Client: The target is a dehydrogenase from Spongiibacteraceae: MQSRNEYFYQLFSELQKQCKDKVAGHLGHSEESNEQLLNDLDTLLKQFGQKTDYVDLGGDILQRIISHYPDITPLMHRDLLWFCGGQCLHYLGDEELERYQLIEERYFQAEAANYREIRAQAFGMH

The starting nanobody, numbered sequentially along its chain, is: QVQLQESGGGLVQPGGSLRLSCAASGTIFSLLLLGWYRQAPGKERELVASIGRRGRAYYAESVEGRFTISRDNVKNTLYLQMNSLKPEDTAMYYCRDLNTQSWGQGTQVTVSS

This is the structural model for those sequences.
């Protein structure tokens, strides 16, 4: 059974891989900006699921990518915007939000919950 | 972090009404997807109603037609209007942010026969 936290940890891990691939040798951004992005991703993954403000850090990372890394933005899984919430919810449409609402309601009610399966059913196996 | 504080519970006779409120602390209340849950003594917490960012509501079958969920994005407040109350509606009522999985402290509703 895949928990909600395990599902989103995997999505952030994939984002980290994409960021590492895309910022290596990049001339479009400052070396300091790239280092901060990668350091913040590493911090997020090390703190994931703990009693820290890692969700707020996640939201800041996503907004920086959207604002400053247009080559990475299309590779970012949109479910991460839902997970981080806050200002990230601005990027989600009403239909997407209805499906996330359904996912979270079903996940709460499920006795042997698998977040990936519930998510797949809500979005029609994207 | 979103903080949620419920109020408006109390003691009421069968057939009576109550209006619950949930105040949310946060700068982006209008983006929240919110719900009311309840837990009767000795039972698991169950969904009562939820409401989307634009006000589309969903209800548990046991309360449909009697309860109305609504939100006021100016006052940053979620409401549950409970009409035609029954003894089986007796429970601790909780506000929940569906995104963060955060809960309020709860407000007690008691319908005494």
């Amino acid at each position: 059974m895949q928990s909600r936290n395990e599902y989103f940890y995997q999505l952030f891990s994939e984002l980290q891989k994409q960021c590492k691939d895309k910022v290596a040798g990049h001339l479009g951004h400052s070396e300091e900006s790239n280092e901060q992005l990668l350091n913040d991703l590493d911090t997020l993954l090390k703190q994931f699921g703990q009693k820290t403000d890692y969700v707020d850090l996640g939201g800041d990372i996503l907004q920086r990518i959207i604002s400053h890394y247009p080559d990475i933005t299309p590779l970012m899984h949109r479910d991460l915007l839902w997970f981080c919430g806050g200002q990230c919810l601005h990027y989600l449409g009403d239909e997407e939000l209805e499906r996330y609402q359904l996912i979270e309601e079903r996940y709460f009610q499920a006795e042997a919950a698998n977040y990936r399966e519930i998510r797949a059913q809500a979005f029609g196996m994207h | 972090q979103v903080q949620l504080q419920e109020s408006g519970g109390g003691l009421v006779q069968p057939g009576g009404s109550l209006r619950l409120s949930c105040a949310a602390s946060g700068t982006i209340f209008s983006l929240l997807l919110l719900g009311w849950y309840r837990q009767a003594p000795g039972k698991e917490r169950e969904l009562v109603a939820s409401i989307g960012r634009r006000g589309r509501a969903y209800y548990a079958e046991s309360v449909e037609g009697r309860f109305t969920i609504s939100r006021d994005n100016v006052k940053n407040t979620l409401y549950l209007q409970m009409n035609s109350l029954k003894p089986e509606d007796t429970a601790m009522y909780y506000c929940r942010d569906l995104n963060t999985q955060s809960w309020g402290q709860g407000t007690q509703v008691t319908v005494s026969s």

Consultant: All structures and outcomes here are computed predictions, and none is a laboratory measurement.

Client: The first candidate changes binder glycine 52 to arginine, in CDR2. The glycine only grazes target Gln101. What happens?

Consultant: This is a far better predicted binder and becomes the working design. Arg52 lies against target Glu98 and Gln101 and forms a salt bridge with Glu105, while the backbones of binder Leu34 and Ile51 gain hydrogen bonds to target Gln101. A long, positive side chain probably suits this acidic helix.

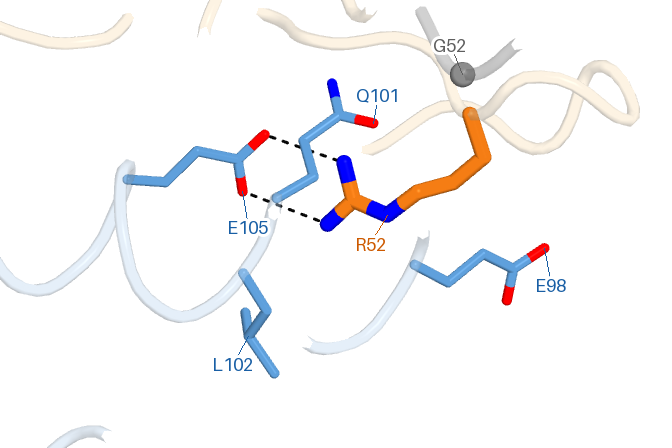
Glycine 52 to arginine, with the old residue gray, the new one orange, and target Glu98, Gln101, Leu102 and Glu105 blue. In every panel, a dashed line is a polar contact in that particular model; a bond that most other predictions lack is treated as absent in the text.

Client: What about arginine 52 to glycine together with arginine 96 to glycine? Arg52 has that salt bridge, and Arg96, in CDR3, rests on target Phe108.

Consultant: The pair is predicted to diminish binding. Gly52 hardly reaches the target, and Gly96 has no lasting contact. Either loss could be responsible.

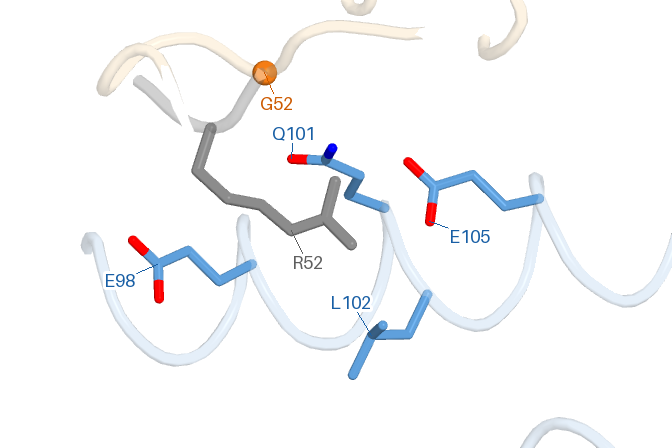
Arginine 52 to glycine, beside target Glu98, Gln101, Leu102 and Glu105.

Client: Next is leucine 98 to phenylalanine, in CDR3. The leucine sits against target Gln101, Glu104 and Glu105.

Consultant: This candidate is superior by the score, so Phe98 joins Arg52 in the working design. The ring meets the same target residues. Its broad, flat face may cover the carbon portions of their side chains more fully.

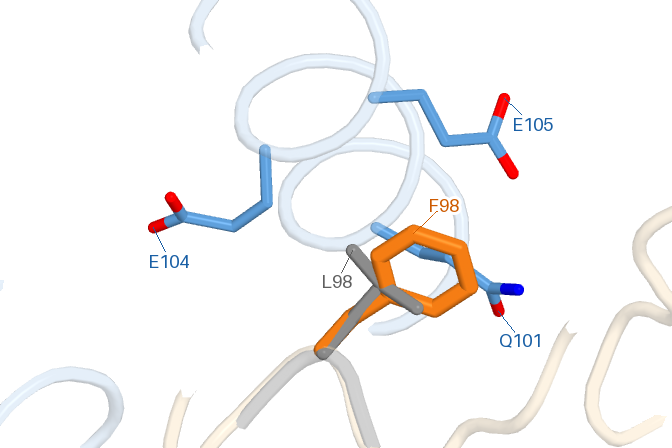
Leucine 98 to phenylalanine, with target Gln101, Glu104 and Glu105.

Client: And asparagine 99 to isoleucine? This CDR3 asparagine touches target Trp82 and Leu89 and hydrogen bonds to the Trp82 backbone.

Consultant: The substitution is computed to be unfavorable. Ile99 still touches both residues, but its hydrocarbon side chain cannot donate the hydrogen bond, which is a likely cost. Binder Arg53 also loses its salt bridge with target Asp94.

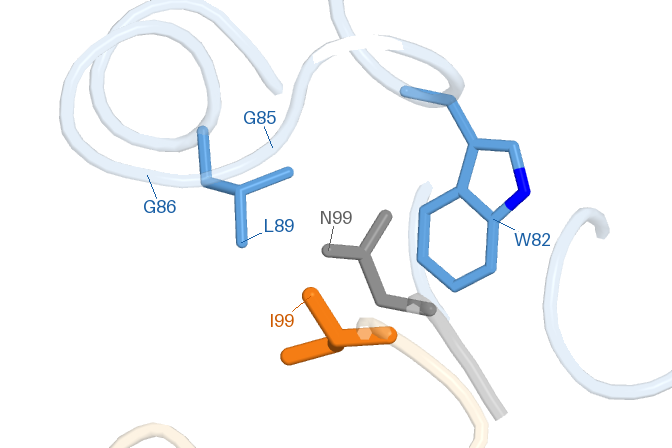
Asparagine 99 to isoleucine, near target Trp82, Gly85, Gly86 and Leu89.

Client: How does arginine 52 to histidine fare, where the arginine pairs with target Glu105?

Consultant: It gives a poorer predicted binder. His52 contacts target Asp94 and Glu98 and hydrogen bonds to the Asp94 backbone, but the bridge to Glu105 is gone. Shorter and mostly neutral, histidine seems unable to match arginine's reach and charge.

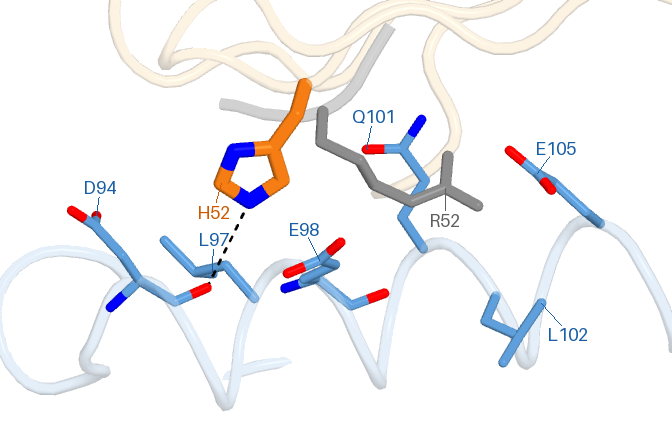
Arginine 52 to histidine, among target Asp94, Glu98, Gln101 and Glu105.

Client: Take asparagine 99 to leucine, at the position bonded to the backbone of target Trp82.

Consultant: That is far inferior by the score. Leu99 stays against target Trp82 and Leu89 without the hydrogen bond, again suggesting that a polar group matters here. The contacts do not explain why leucine costs more than isoleucine.

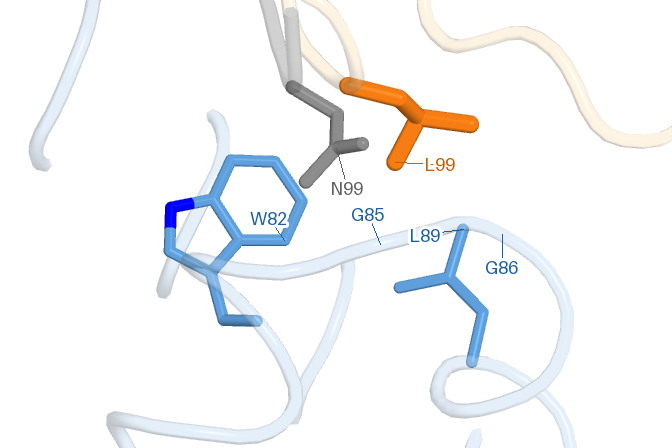
Asparagine 99 to leucine, with target Trp82, Gly85, Gly86 and Leu89.

Client: In CDR1, what does leucine 34 to aspartate do? The leucine only brushes target Gln101.

Consultant: It is predicted to diminish binding sharply. Asp34 settles against target Gln101, bringing its negative charge near Glu105, so repulsion is a plausible cause. Binder Leu33 also loses contact with target Trp82 and Leu97.

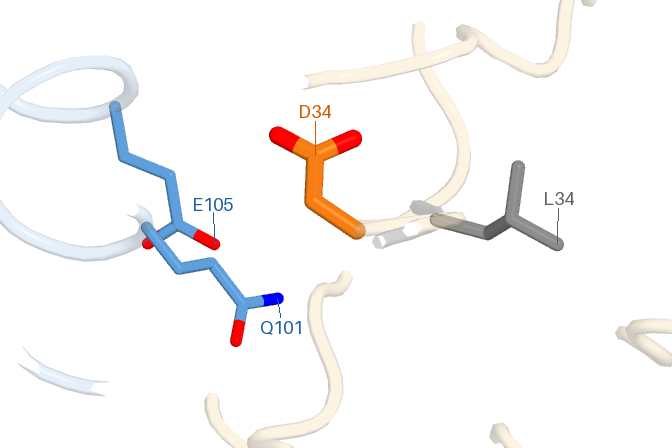
Leucine 34 to aspartate, beside target Gln101 and Glu105.

Client: Another candidate combines leucine 31 to tyrosine with arginine 96 to glutamine. Leu31, in CDR1, touches target Leu89 and His90, and Arg96 lies on target Phe108.

Consultant: The result is a much poorer predicted binder. Tyr31 contacts target Gly86 and Gln87 instead, and Gln96 finds no stable partner. The bulkier ring may not fit the leucine's spot, and glutamine may be too short, but their effects cannot be separated.

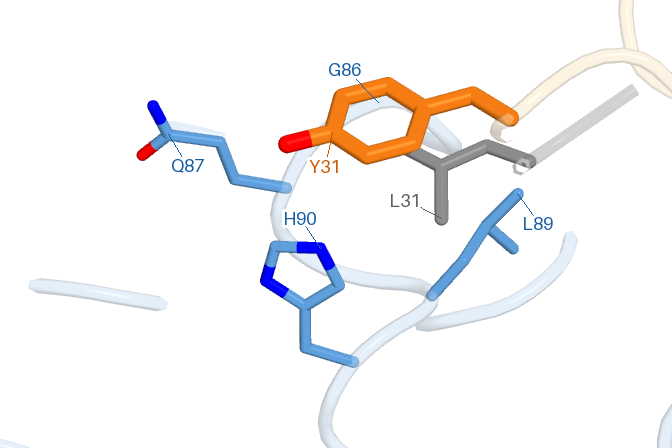
Leucine 31 to tyrosine, near target Gly86, Gln87, Leu89 and His90.

Client: What of leucine 34 to glutamine, at that glancing contact with target Gln101?

Consultant: Predicted binding is essentially unchanged, and the working design keeps Leu34. Gln34 makes the same marginal contact. Since a neutral polar residue is tolerated, the aspartate's penalty more likely comes from charge than from losing leucine.

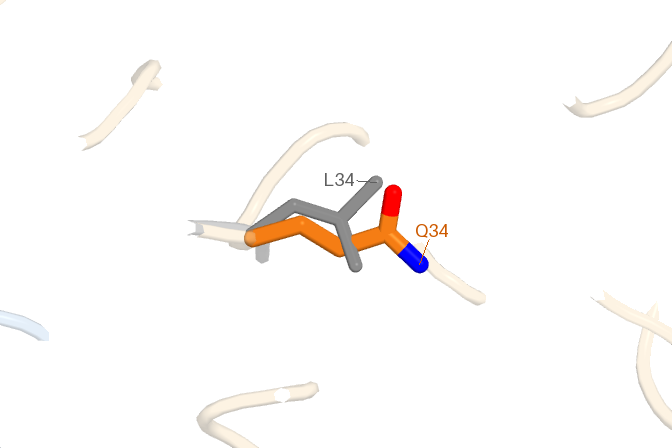
Leucine 34 to glutamine, with no target residue near enough to be drawn.

Client: Now asparagine 99 to glutamine with threonine 100 to serine, both in CDR3. Asn99 bonds to the backbone of target Trp82, while Thr100 has no regular contact.

Consultant: Together they are predicted to boost binding, and both enter the working design. Gln99 hydrogen bonds to the backbones of target Trp82 and Phe83 and nestles against Trp82, Gly85 and Leu89. Its own backbone bonds to target Arg4. Ser100 remains unengaged, so the longer amide is a plausible explanation, though neither substitution is tested alone.

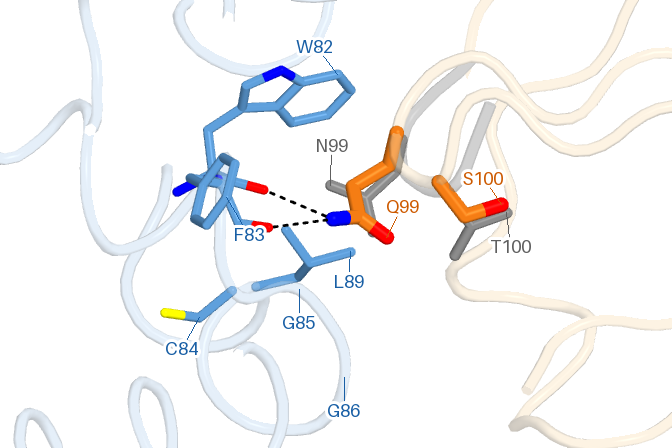
Asparagine 99 to glutamine and threonine 100 to serine, with target Trp82, Phe83, Gly85 and Leu89.

Client: How about arginine 52 to glycine by itself? The arginine still spans target Glu98, Gln101 and Glu105.

Consultant: This is inferior by the score. Gly52 merely skims target Gln101, the salt bridge disappears, and binder Ile51 loses its backbone hydrogen bond. Contacts gained elsewhere apparently do not make up for the arginine.

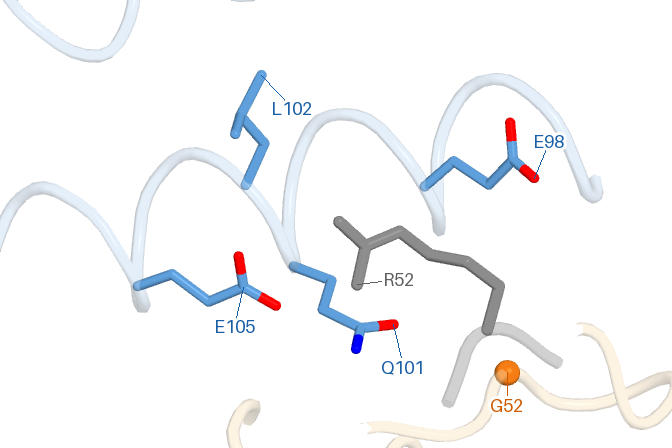
Arginine 52 to glycine, facing target Glu98, Gln101, Leu102 and Glu105.

Client: Consider leucine 33 to valine. This CDR1 leucine lies against target Trp82, Leu97 and Gln101.

Consultant: It is computed to be unfavorable. Val33 keeps target Trp82 and Gln101 but no longer reaches Leu97. Both side chains are hydrophobic, so length probably matters in filling this patch.

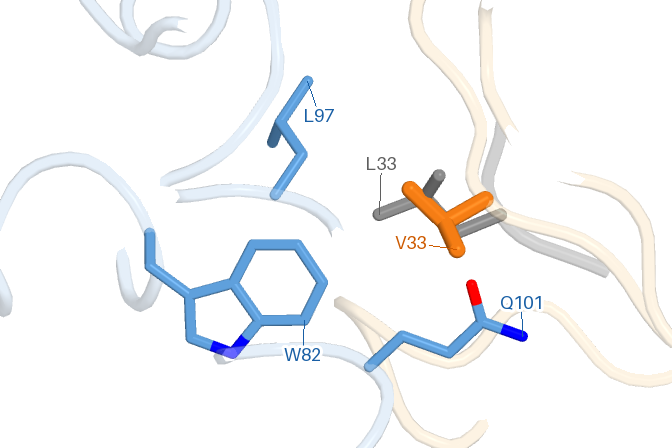
Leucine 33 to valine, with target Trp82, Leu97 and Gln101.

Client: And phenylalanine 98 to leucine, where the ring covers target Gln101, Glu104 and Glu105?

Consultant: That makes a far poorer predicted binder. Leu98 has the same neighbors, but binder Gln99 loses its backbone bond to target Arg4. The ring may both fill the space better and help position CDR3.

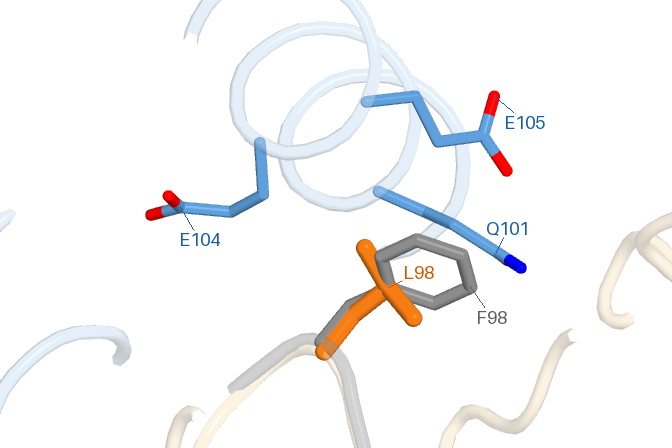
Phenylalanine 98 to leucine, beside target Gln101, Glu104 and Glu105.

Client: What happens with leucine 34 to glutamate? The leucine is still just within reach of target Gln101.

Consultant: The substitution is computed to be strongly unfavorable. Glu34 scarcely meets the target either, so direct contacts do not explain it. With glutamine tolerated and both acids penalized, longer-range repulsion from the acidic helix is a reasonable inference.

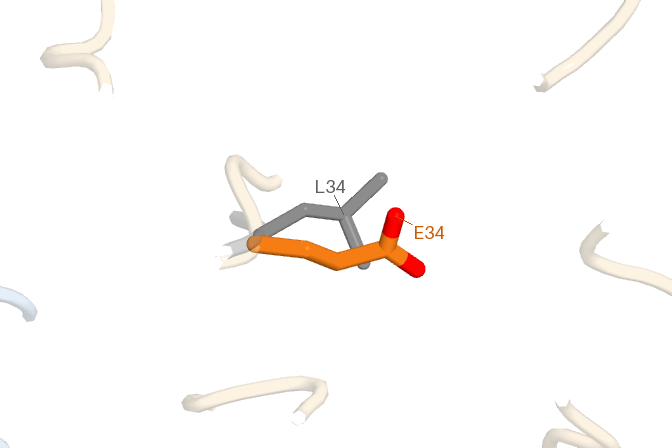
Leucine 34 to glutamate, with no target residue close enough to appear.

Client: Suppose arginine 52 to glycine comes with arginine 56 to tyrosine. Arg52 bridges to target Glu105, whereas Arg56, also in CDR2, has no persistent contact in the working design.

Consultant: This candidate is far inferior by the score. Gly52 gives up the salt bridge, and Tyr56 only brushes target Glu98. Removing Arg52 is already costly alone, and taking away another positive charge near an acidic surface may add to that.

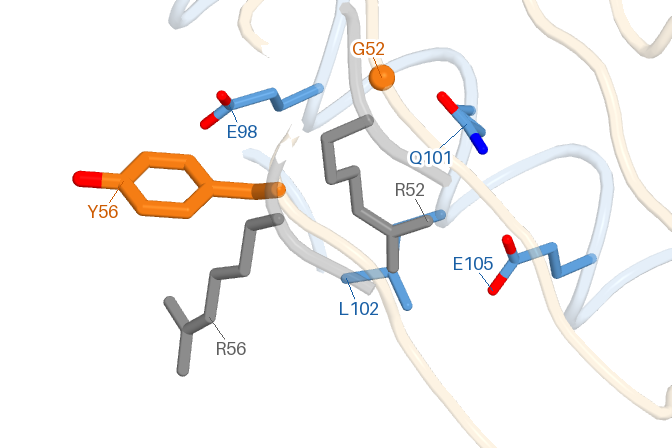
Arginine 52 to glycine and arginine 56 to tyrosine, near target Glu98, Gln101, Leu102 and Glu105.

Client: What if arginine 56 to tyrosine is paired with tyrosine 58 to asparagine? Neither of the old CDR2 residues holds a contact with the target.

Consultant: The score is about level, so the working design stays as it is. Tyr56 grazes target Glu98, and Asn58 grazes target Glu105. These positions appear peripheral, at least while binder Arg52 is present.

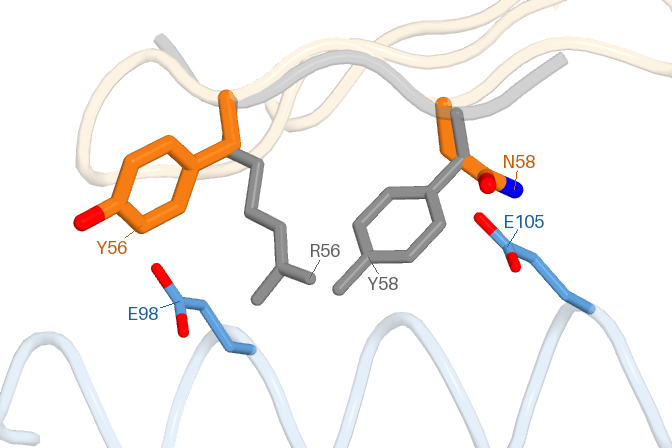
Arginine 56 to tyrosine and tyrosine 58 to asparagine, with target Glu98 and Glu105.

Client: Then there is arginine 96 to tryptophan with phenylalanine 98 to histidine. Arg96 rests on target Phe108 and now bonds to the Glu104 backbone, while Phe98 covers target Gln101, Glu104 and Glu105.

Consultant: The pair is predicted to diminish binding greatly. Both new rings keep the packing partners, but Trp96 lacks the hydrogen bond, and binder Gln99 loses its bond to target Arg4. Those losses or histidine's smaller, more polar ring could be responsible.

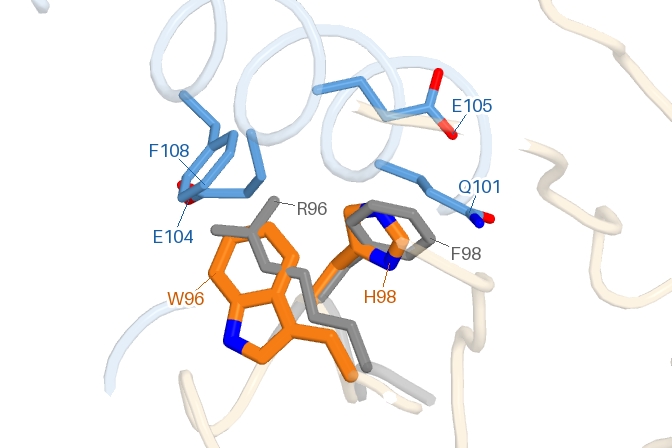
Arginine 96 to tryptophan and phenylalanine 98 to histidine, beside target Gln101, Glu104, Glu105 and Phe108.

Client: How do leucine 31 to threonine and leucine 33 to alanine fare together? Leu31 touches target His90, and Leu33 meets target Trp82, Leu97 and Gln101.

Consultant: They yield a much poorer predicted binder. Thr31 contacts target Leu89 instead, and Ala33 retains only target Gln101. Lost hydrophobic packing at binder position 33 would agree with the valine result, although the threonine may contribute.

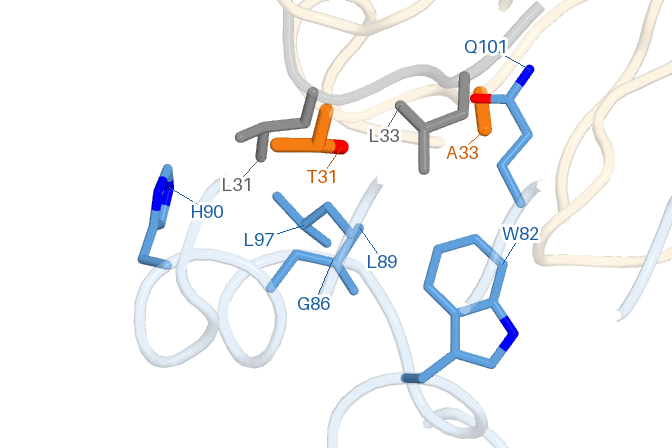
Leucine 31 to threonine and leucine 33 to alanine, among target Trp82, Leu89, His90, Leu97 and Gln101.

Client: What about phenylalanine 98 to methionine, where the ring lies across target Gln101, Glu104 and Glu105?

Consultant: It is computed to be highly unfavorable. Met98 touches the same residues, so the contacts alone offer no explanation. As leucine also trails phenylalanine, a rigid aromatic face seems to matter more than hydrophobicity by itself.

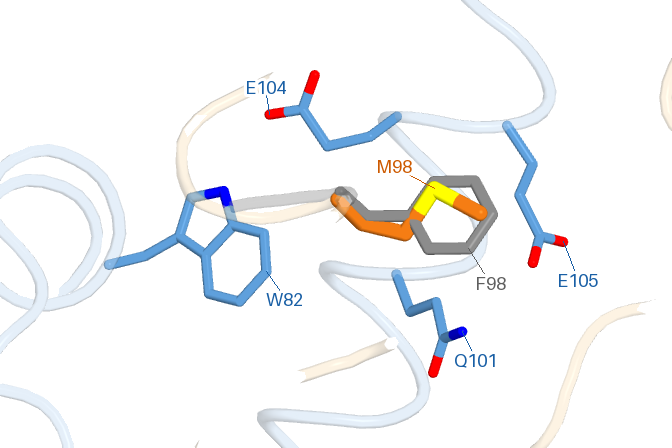
Phenylalanine 98 to methionine, with target Trp82, Gln101, Glu104 and Glu105.

Client: Which design comes out best overall?

Consultant: It is the working design carrying glycine 52 to arginine, leucine 98 to phenylalanine, asparagine 99 to glutamine and threonine 100 to serine. It is a far better predicted binder than the start, and its interface is modelled with confidence.

Its sequence is: QVQLQESGGGLVQPGGSLRLSCAASGTIFSLLLLGWYRQAPGKERELVASIRRRGRAYYAESVEGRFTISRDNVKNTLYLQMNSLKPEDTAMYYCRDFQSQSWGQGTQVTVSS

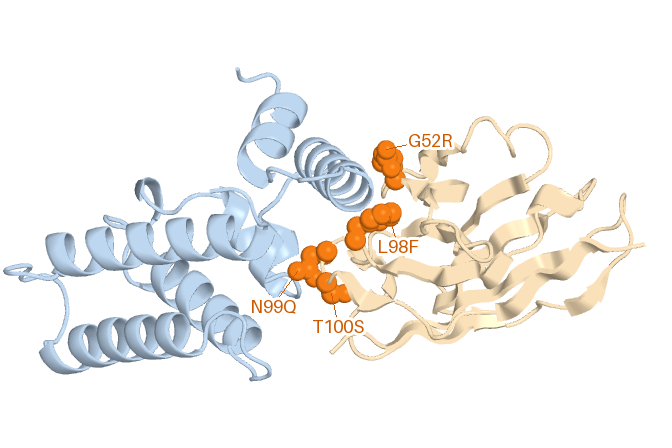
The final complex, with the target pale blue, the binder pale orange and the side chains that differ from the start as orange spheres.

Client: So what does this target want from a binder?

Consultant: Along the target's acidic helix, the predictions favor a long, positive arginine at binder position 52 and a flat phenylalanine ring at 98, both meeting target Gln101 and Glu105. At binder position 99 they favor an amide that can bond to the target backbone around Trp82, with glutamine, alongside Ser100, doing best. At 33 they favor a hydrophobic side chain long enough to span target Trp82 and Leu97.

Binder Leu31 and Arg96 are sensible to keep, though they are only changed in pairs. Framework Tyr37, Arg45 and Trp103 gather around target Phe108, but no candidate tests them. Binder positions 56 and 58 appear to leave some freedom.

The predictions argue against acids at binder position 34, shorter side chains at 33, glycine or histidine at 52, leucine or methionine at 98, and leucine or isoleucine at 99.